# Side-chain replacements in a nanobody designed against a Chitinophaga UPF0102 protein

Target, UPF0102 protein SAMN05661012_01175: MFTHLDLGKKGEEIAQAHFLAQDYIILCTNWKMGRREIDLIVRKEECLVFVEVKTLISDLWGYPEKNVTPAKIRAIQAVADGYMNRMKILPKRIRFDIVSITFRKDGSHELVHFEDCF

Starting nanobody (VHH): QVQLVESGGGSVQAGGSLRLSCAASGVTSNIHQMGWFRQAPGKQREFVAAIVVDTGITYYADSVKGRFTITRDNAKNTMYLQMDSLKPEDTAVYYCNAATVDGTGPTYRYWGQGTQVTVSS

Backbone model:
């Protein structure tokens, strides 16, 4: 059984594989600006996507969690702006996605990908 | 623009090893990421492994982690997939893939024609 830290890392690896399987290119993982971070930055064609990965342990209750507070949204958008400026990237389209991963007690997981959340 | 040629496929017994190669030619300077995908008959194409060219960072699907190793020889523009401890479930056509990134422009993706890997029980 994984620790909570191991499950968070596992969830990020699952999300990375998910995007790779959908023909995205991984540009960066765990991009940091001060105390803020974006879990995953990917690109497909002319679309740059900033991804928040959420991990949950649950068998019975709860919908895939996709809620993000207005403060968190502003933080993610600020870090995304910093990334684009630092890397000199001017994409035609920007997208903010949430990938929610629920680990079950039997060792399985479920992934729900929410595109264009904010 | 970019041409990819796979080689090294074949038949082996379960527990055996194979090494796939993917040679890139043409306009290769903008290649950012290379990788391997596979497709078994009647199934969807599945991600296997990827490598980011400039950093050397590698990614693996859970089903192959610890058994497969992706590497790249920059001088030869050639990517390799070392496949150890092969299982019948690894049987598939393996495709190499390269993705280019041109600064502010779009990304482009290129595929090889595939090489068959068959693992017998």
């Amino acid at each position: 059984m994984f620790t909570h830290l191991d499950l968070g890392k596992k969830g990020e690896e699952i999300a990375q594989a998910h995007f790779l399987a959908q023909d995205y290119i991984i540009l960066c993982t765990n991009w940091k600006m001060g105390r803020r971070e974006i879990d995953l930055i990917v690109r497909k064609e002319e679309c740059l996507v900033f991804v928040e990965v959420k991990t949950l342990i649950s068998d019975l209750w709860g919908y895939p969690e996709k809620n993000v507070t207005p403060a968190k949204i502003r933080a993610i958008q600020a870090v995304a702006d910093g990334y684009m400026n630092r890397m000199k990237i001017l994409p035609k389209r920007i997208r903010f996605d949430i990938v929610s991963i629920t680990f079950r007690k039997d060792g399985s997981h479920e992934l729900v990908h929410f595109e264009d959340c904010f | 623009q970019v041409q990819l040629v796979e080689s090294g496929g074949g038949s082996v017994q379960a527990g055996g090893s194979l090494r796939l190669s993917c040679a890139a030619s043409g306009v290769t300077s903008n290649i950012h990421q290379m990788g391997w995908f596979r497709q078994a008959p009647g199934k969807q194409r599945e991600f296997v492994a990827a490598i980011v060219v400039d950093t050397g960072i590698t990614y693996y699907a859970d089903s192959v982690k610890g058994r497969f190793t992706i590497t790249r020889d920059n001088a030869k523009n050639t990517m390799y997939l070392q496949m150890d401890s092969l299982k019948p479930e690894d049987t598939a056509v393996y495709y190499c893939n390269a993705a280019t990134v041109d600064g502010t422009g779009p990304t482009y993706r290129y595929w090889g024609q595939g090489t068959q890997v068959t693992v017998s029980s």

The target site comprised a helix (Lys10 to Ala21), a strand (Ile25 to Thr29), the loop between them, and a second strand and loop carrying Arg43 to Glu46. The binder's framework and CDR2 covered the helix, CDR1 met the first strand, and CDR3 reached from Asp23 to Glu46. Numbering is sequential along each chain and follows no antibody scheme.

All structures and outcomes were computational predictions, and none was confirmed by experiment. Each mutant was made from, and compared with, the best design so far (the incumbent). Replacements always refer to the binder.

## Y59D

Tyr59 in CDR2 lay against target Gln16, Leu20 and Ile26. Y59D was predicted to render the binder far less potent at binding the target, and no reliable complex was obtained. A short, charged aspartate was probably a poor cover for this largely nonpolar patch between helix and strand.

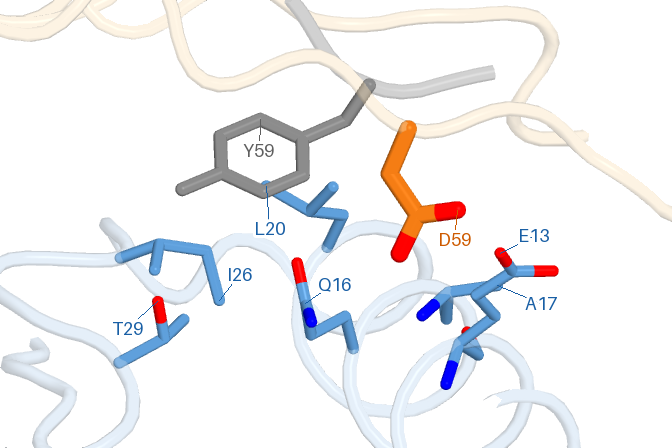
Y59D near target Gln16, Leu20 and Ile26, with the old side chain in gray, the new one in orange and target residues in blue. Throughout, dashed lines are the polar contacts of just the one model drawn; a bond that most other predictions lack is treated as absent in the text.

## H32R and Y59R

Arginine replaced both Tyr59 and CDR1 His32, which touched target Ile25 and hydrogen-bonded to the Ile26 backbone. Owing to this pair, the modelled complex weakened greatly, and its geometry became uncertain. Both replacements brought charge to hydrophobic surfaces, and either could have been responsible.

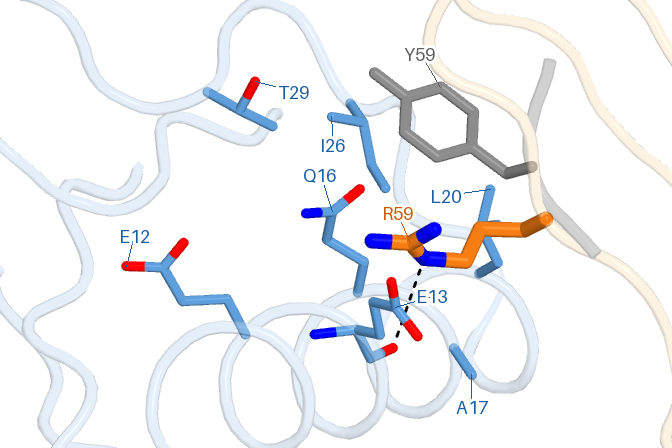
Y59R with target Glu13, Gln16, Leu20 and Ile26.

## G105S

Gly105 in CDR3 hydrogen-bonded through its backbone to target Arg43. Predicted affinity with G105S showed no real departure from the incumbent, and glycine was kept. Serine preserved the bond, as might be expected of an interaction that needs no side chain.

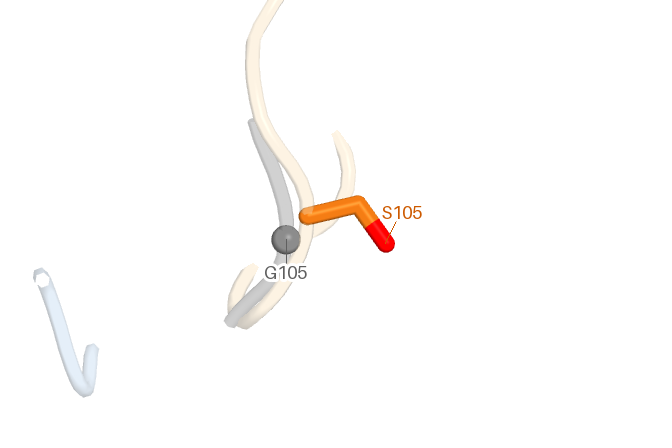
G105S, with no target residue close enough to be drawn.

## H32L

This mutant placed leucine at His32, the neighbour of target Ile25 and Ile26. H32L rendered the binder less potent in predicted binding, and it could not be placed reliably. Although leucine is chemically suited to isoleucine, it may have lacked the flat shape or polar atoms of the histidine ring.

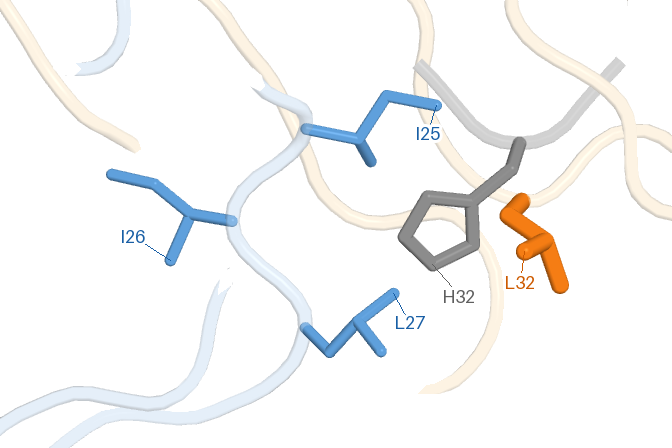
H32L beside target Ile25, Ile26 and Leu27.

## V52W

Val52 in CDR2 had no consistent contact with the target. Owing to V52W, the computed complex weakened sharply, leaving the starting design as incumbent. No dependable binding mode emerged. Lost valine contacts could not explain this, but the large indole may have crowded the interface or disturbed CDR2.

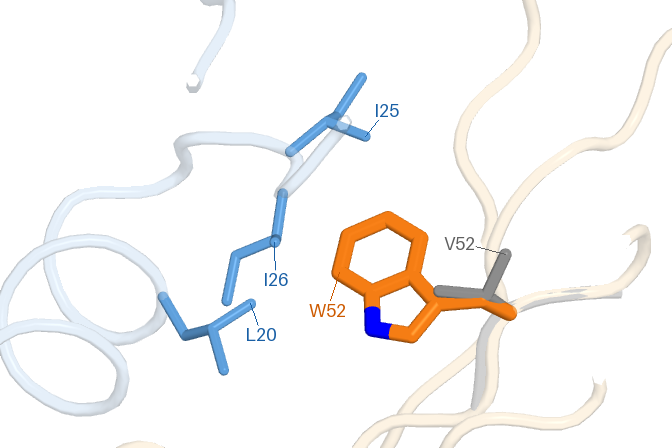
V52W, with the mutant laid onto the earlier design's pose, near target Leu20, Ile25 and Ile26.

## H32Y

Tyrosine replaced His32, which rested on target Ile25 and bonded to the Ile26 backbone. Predicted affinity with H32Y showed a large improvement, and this mutant became the incumbent.

Tyr32 kept both interactions and also reached target Leu27. Elsewhere, binder Phe37 gained contact with target Ala21, while binder Ala99 largely lost contact with target Ile25. The larger ring probably covered more of the hydrophobic strand without sacrificing the hydrogen bond.

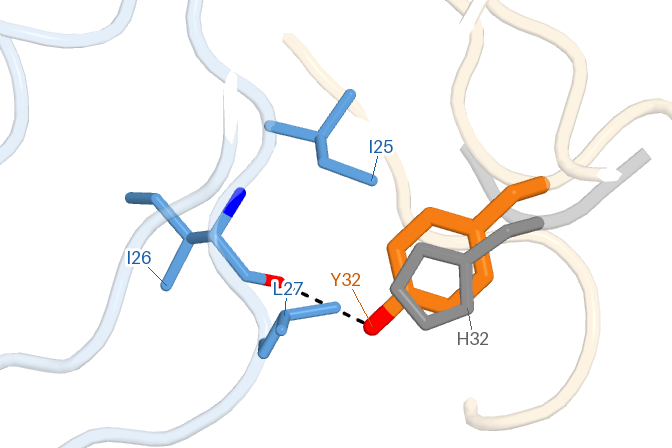
H32Y beside target Ile25, Ile26 and Leu27.

## Y32L and T107L

Leucine replaced Tyr32 on the target strand and CDR3 Thr107, which touched target Ile25 and Arg43 and hydrogen-bonded to the Glu45 backbone. Together they were predicted to render the binder far less potent at binding.

Leu32 retained only target Ile25. Leu107 met target Ile25, Lys44 and Glu45 but made no hydrogen bonds, and binder Phe37 left target Ala21. Losing bonds to the target backbone at both positions was a plausible cause, though their shares could not be separated.

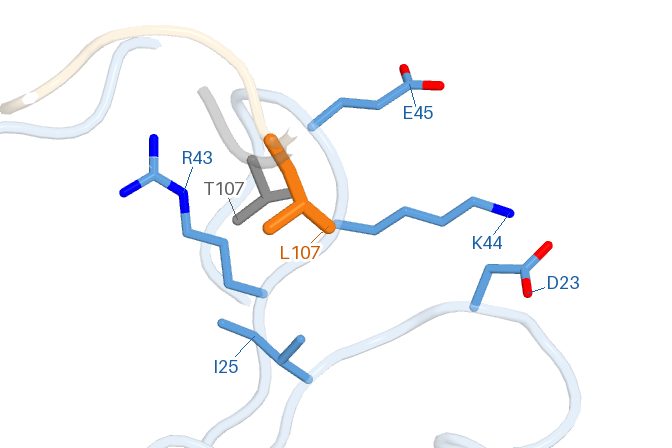
T107L with target Ile25, Arg43, Lys44 and Glu45.

## Y32F and D102G

This mutant removed the hydroxyl of Tyr32, which spanned target Ile25 to Leu27, and the side chain of CDR3 Asp102, which had no persistent target contact. Owing to the pair, the modelled complex weakened greatly and had no well-defined arrangement. The hydroxyl may have mattered, or glycine may have loosened CDR3.

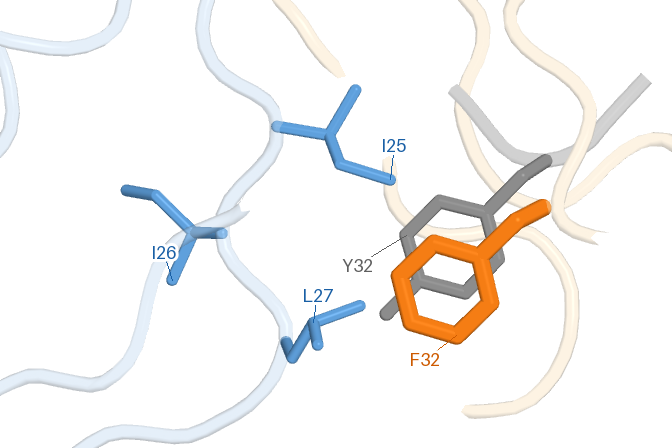
Y32F beside target Ile25, Ile26 and Leu27.

## T107H

Binder Thr107 sat between target Ile25 and Arg43, bonded to the Glu45 backbone. Predicted affinity with T107H fell far below that of the incumbent, and the structure was too uncertain to assign contacts. An imidazole ring was probably too bulky where the two backbones approached closely.

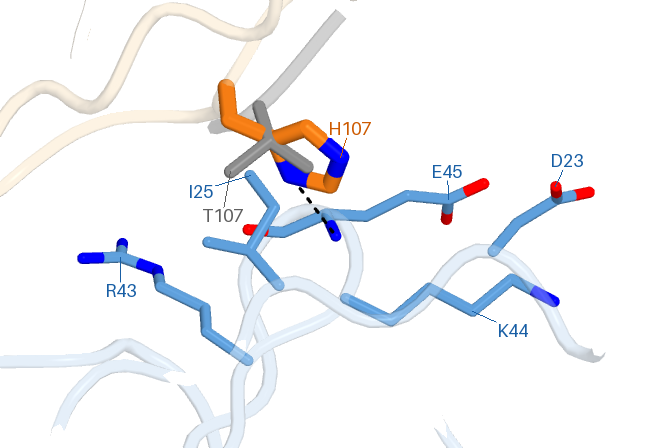
T107H with target Ile25, Arg43 and Glu45.

## Y32V and T104E

Valine replaced Tyr32 at the target strand, and glutamate replaced CDR3 Thr104, whose backbone bonded to target Arg43 in the incumbent. The pair rendered the binder far less potent in computed binding, with no trustworthy placement. Valine probably lacked the reach of tyrosine, but the effect of the added charge was not isolated.

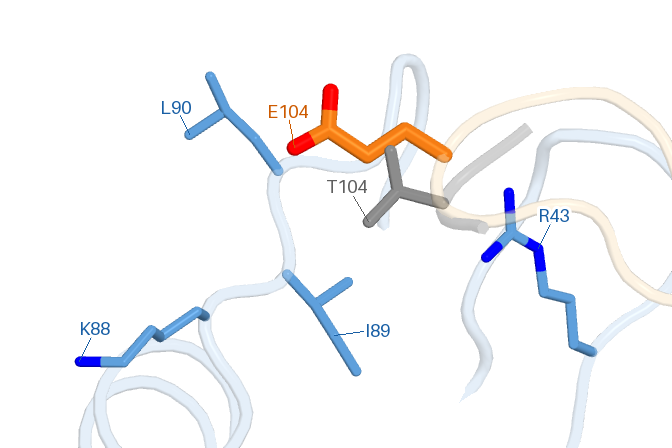
T104E near target Arg43, Lys88, Ile89 and Leu90.

## G105L

Binder Gly105 engaged target Arg43 through its backbone. Owing to G105L, the predicted complex weakened greatly.

Leu105 touched target Arg43 and Ile89, and binder Ala99 regained target Ile25, but the hydrogen bond from position 105 disappeared. Since serine had been tolerated earlier, leucine's bulk probably displaced the loop, at a cost that the added contacts did not repay.

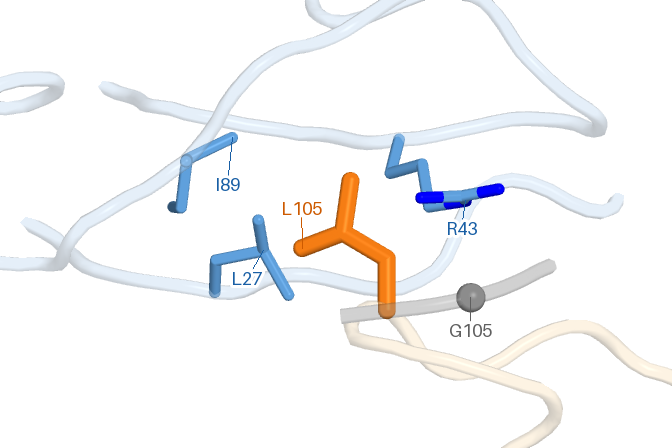
G105L, with the old binder laid onto the new pose, near target Leu27, Arg43 and Ile89.

## Y32G

Binder Tyr32 covered target Ile25 and Leu27 and bonded to the Ile26 backbone. Expected affinity with Y32G declined steeply from the incumbent, and no convincing complex formed in the model. Removing the ring presumably uncovered the strand and made CDR1 more flexible.

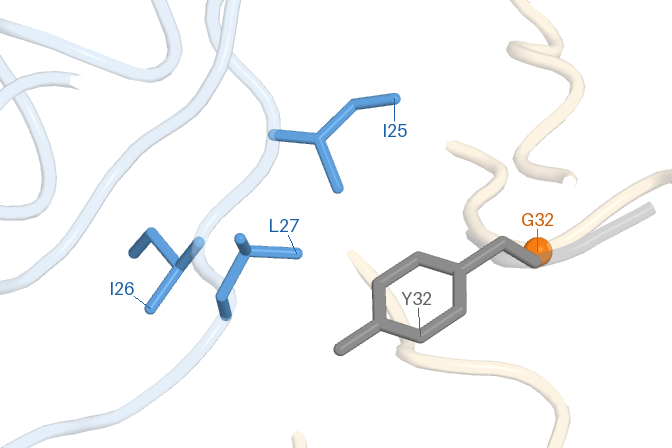
Y32G beside target Ile25, Ile26 and Leu27.

## Y59K

Lysine replaced Tyr59, which bridged target Gln16, Leu20 and Ile26. Y59K was predicted to render the binder far less potent at binding, and its contacts could not be resolved. Because aspartate had also fared poorly, loss of the aromatic surface seemed a likelier cause than the sign of the charge.

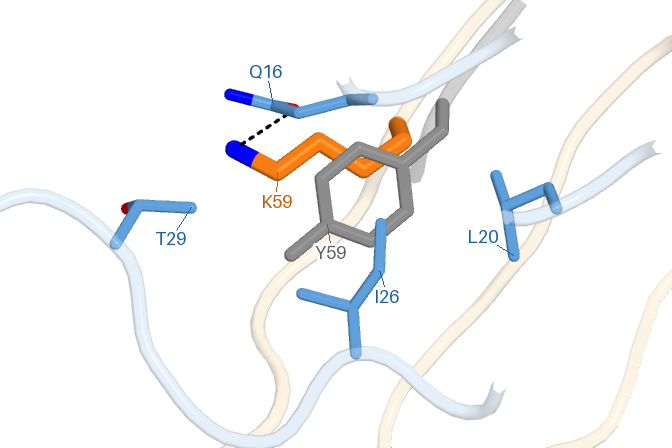
Y59K with target Gln16, Leu20, Ile26 and Thr29.

## A99R

Ala99 in CDR3 only grazed target Ile25 in the incumbent. Owing to A99R, the modelled complex weakened severely and lacked a reliable orientation. There was probably little room for a long, charged side chain beside this hydrophobic residue.

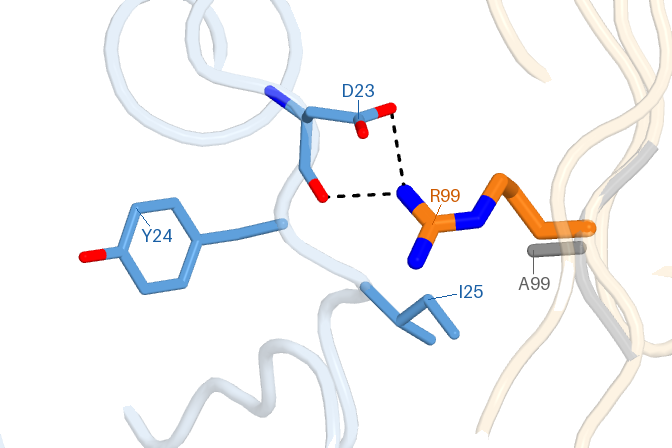
A99R near target Asp23, Tyr24 and Ile25.

## V52N and P106S

Binder Val52 brushed target Ile26, while CDR3 Pro106 rested against target Glu45 and Glu46. With V52N and P106S, predicted affinity dropped far below that of the incumbent.

Asn52 hydrogen-bonded to the target Ile26 backbone, but binder Tyr32 and Gln33 lost their bonds to it. Ser106 only skimmed target Arg43. Binder Ala99 regained target Ile25, and binder Phe37 lost target Ala21. Asparagine may have competed with CDR1 for the strand, or serine may have relaxed CDR3; neither was tested alone.

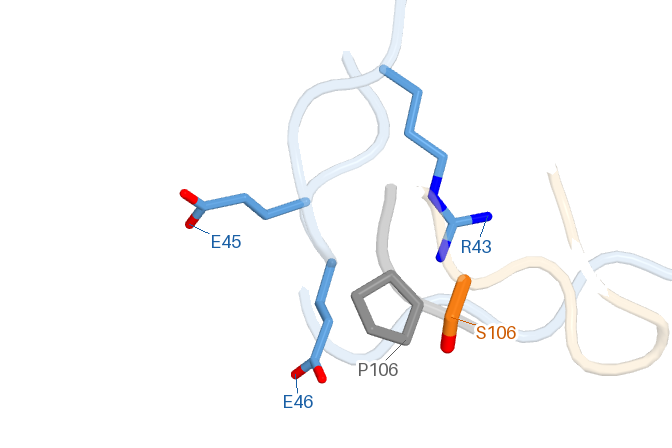
P106S with target Arg43, Glu45 and Glu46.

## Y32I and T104L

Isoleucine replaced Tyr32 over target Ile25 and Leu27, and leucine replaced Thr104, whose backbone bonded to target Arg43. The pair rendered the binder far less potent in predicted binding, without an interpretable complex. A branched side chain may have substituted poorly for the ring, although Leu104 could also have contributed.

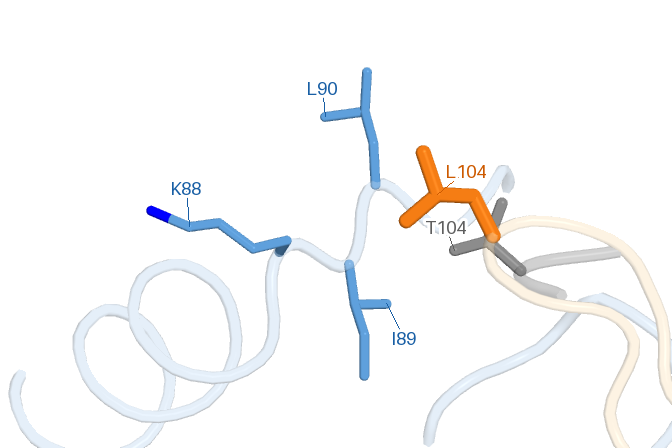
T104L near target Lys88, Ile89 and Leu90.

## Y32F and Y59S

Phenylalanine replaced Tyr32 along the target strand, and serine replaced Tyr59 over target Gln16, Leu20 and Ile26. Owing to both, the computed complex weakened greatly, and H32Y remained the incumbent. The binder's position was uncertain. Earlier mutants suggested that losing Tyr59 could suffice, so the value of the Tyr32 hydroxyl remained unresolved.

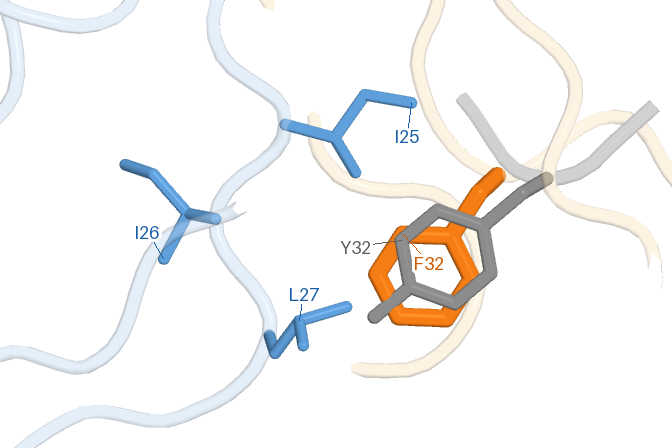
Y32F with target Ile25, Ile26 and Leu27.

## V101L and P106T

In CDR3, Val101 made marginal contact with target Ile25, and Pro106 lay against target Glu45 and Glu46. Predicted affinity with V101L and P106T improved over the incumbent, and both were carried forward.

Leu101 settled against target Ile25, while Thr106 retained contact with target Glu46. The longer leucine plausibly filled a hydrophobic gap, but the gain could be assigned only to the pair.

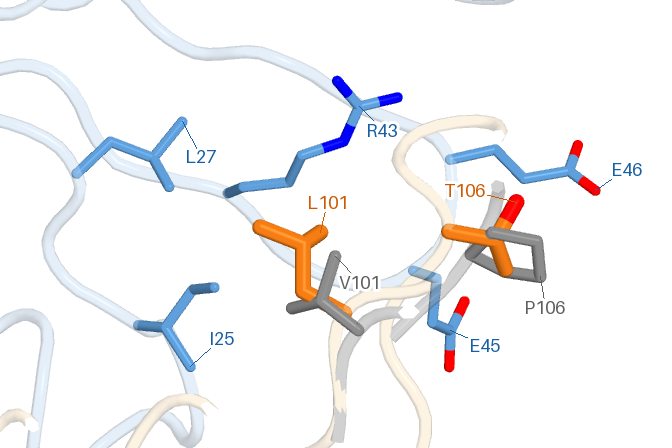
V101L and P106T with target Ile25, Leu27, Arg43, Glu45 and Glu46.

## T107A

Binder Thr107 contacted target Ile25 and Arg43 and hydrogen-bonded to the Glu45 backbone. T107A was predicted to render the binder more potent at binding the target, and this mutant became the incumbent.

Ala107 kept only the backbone-to-backbone bond with target Glu45. Binder Thr106 gained contact with that glutamate, while binder Arg109 lost a salt bridge to target Asp23. These changes, mostly losses, did not readily explain the gain. Given the results with histidine and leucine, a smaller side chain may have let the loop sit with less strain.

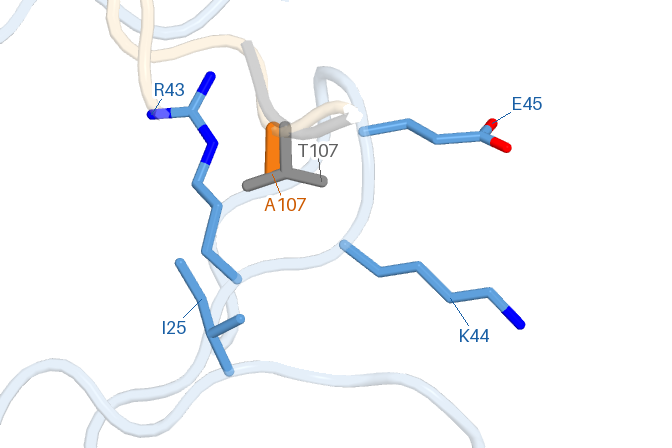
T107A with target Ile25, Arg43, Lys44 and Glu45.

## H32Y, V101L, P106T and T107A combined

The best design overall carried these four replacements: QVQLVESGGGSVQAGGSLRLSCAASGVTSNIYQMGWFRQAPGKQREFVAAIVVDTGITYYADSVKGRFTITRDNAKNTMYLQMDSLKPEDTAVYYCNAATLDGTGTAYRYWGQGTQVTVSS

Its predicted binding was far better than that of the starting nanobody, and its interface was modelled with confidence.

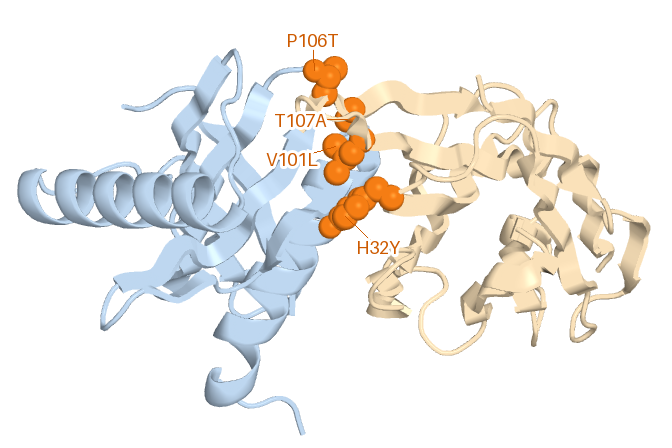
The whole final complex, with the target in pale blue, the binder in pale orange and side chains that differ from the start as orange spheres.

## What the target wants from a binder

The predictions favored hydrophobic cover of target Ile25 to Leu27, combined with hydrogen bonds to the Ile26 backbone from binder positions 32 and 33. Tyrosine was the best residue tried at binder position 32, and also at 59, where it linked the strand to target Gln16 and Leu20. Binder Leu101, favored together with Thr106, extended the cover of target Ile25.

Near target Arg43 and Glu45, the predictions favored backbone hydrogen bonds from small binder residues: glycine or serine at 105 and alanine at 107. Binder Phe37 and Phe47 covered the nonpolar end of the target helix, binder Arg109 bonded to the backbone of target Asp23 and Tyr24, and binder Arg45, Asp62 and Lys65 formed salt bridges with target Asp23, Lys10 and Glu13, respectively. These supporting residues, like binder Gln33, were never varied.

The predictions disfavored charge at binder position 59, glycine or aliphatic residues at 32, and bulky side chains at 52, 99, 105 and 107, even where the original residue scarcely met the target.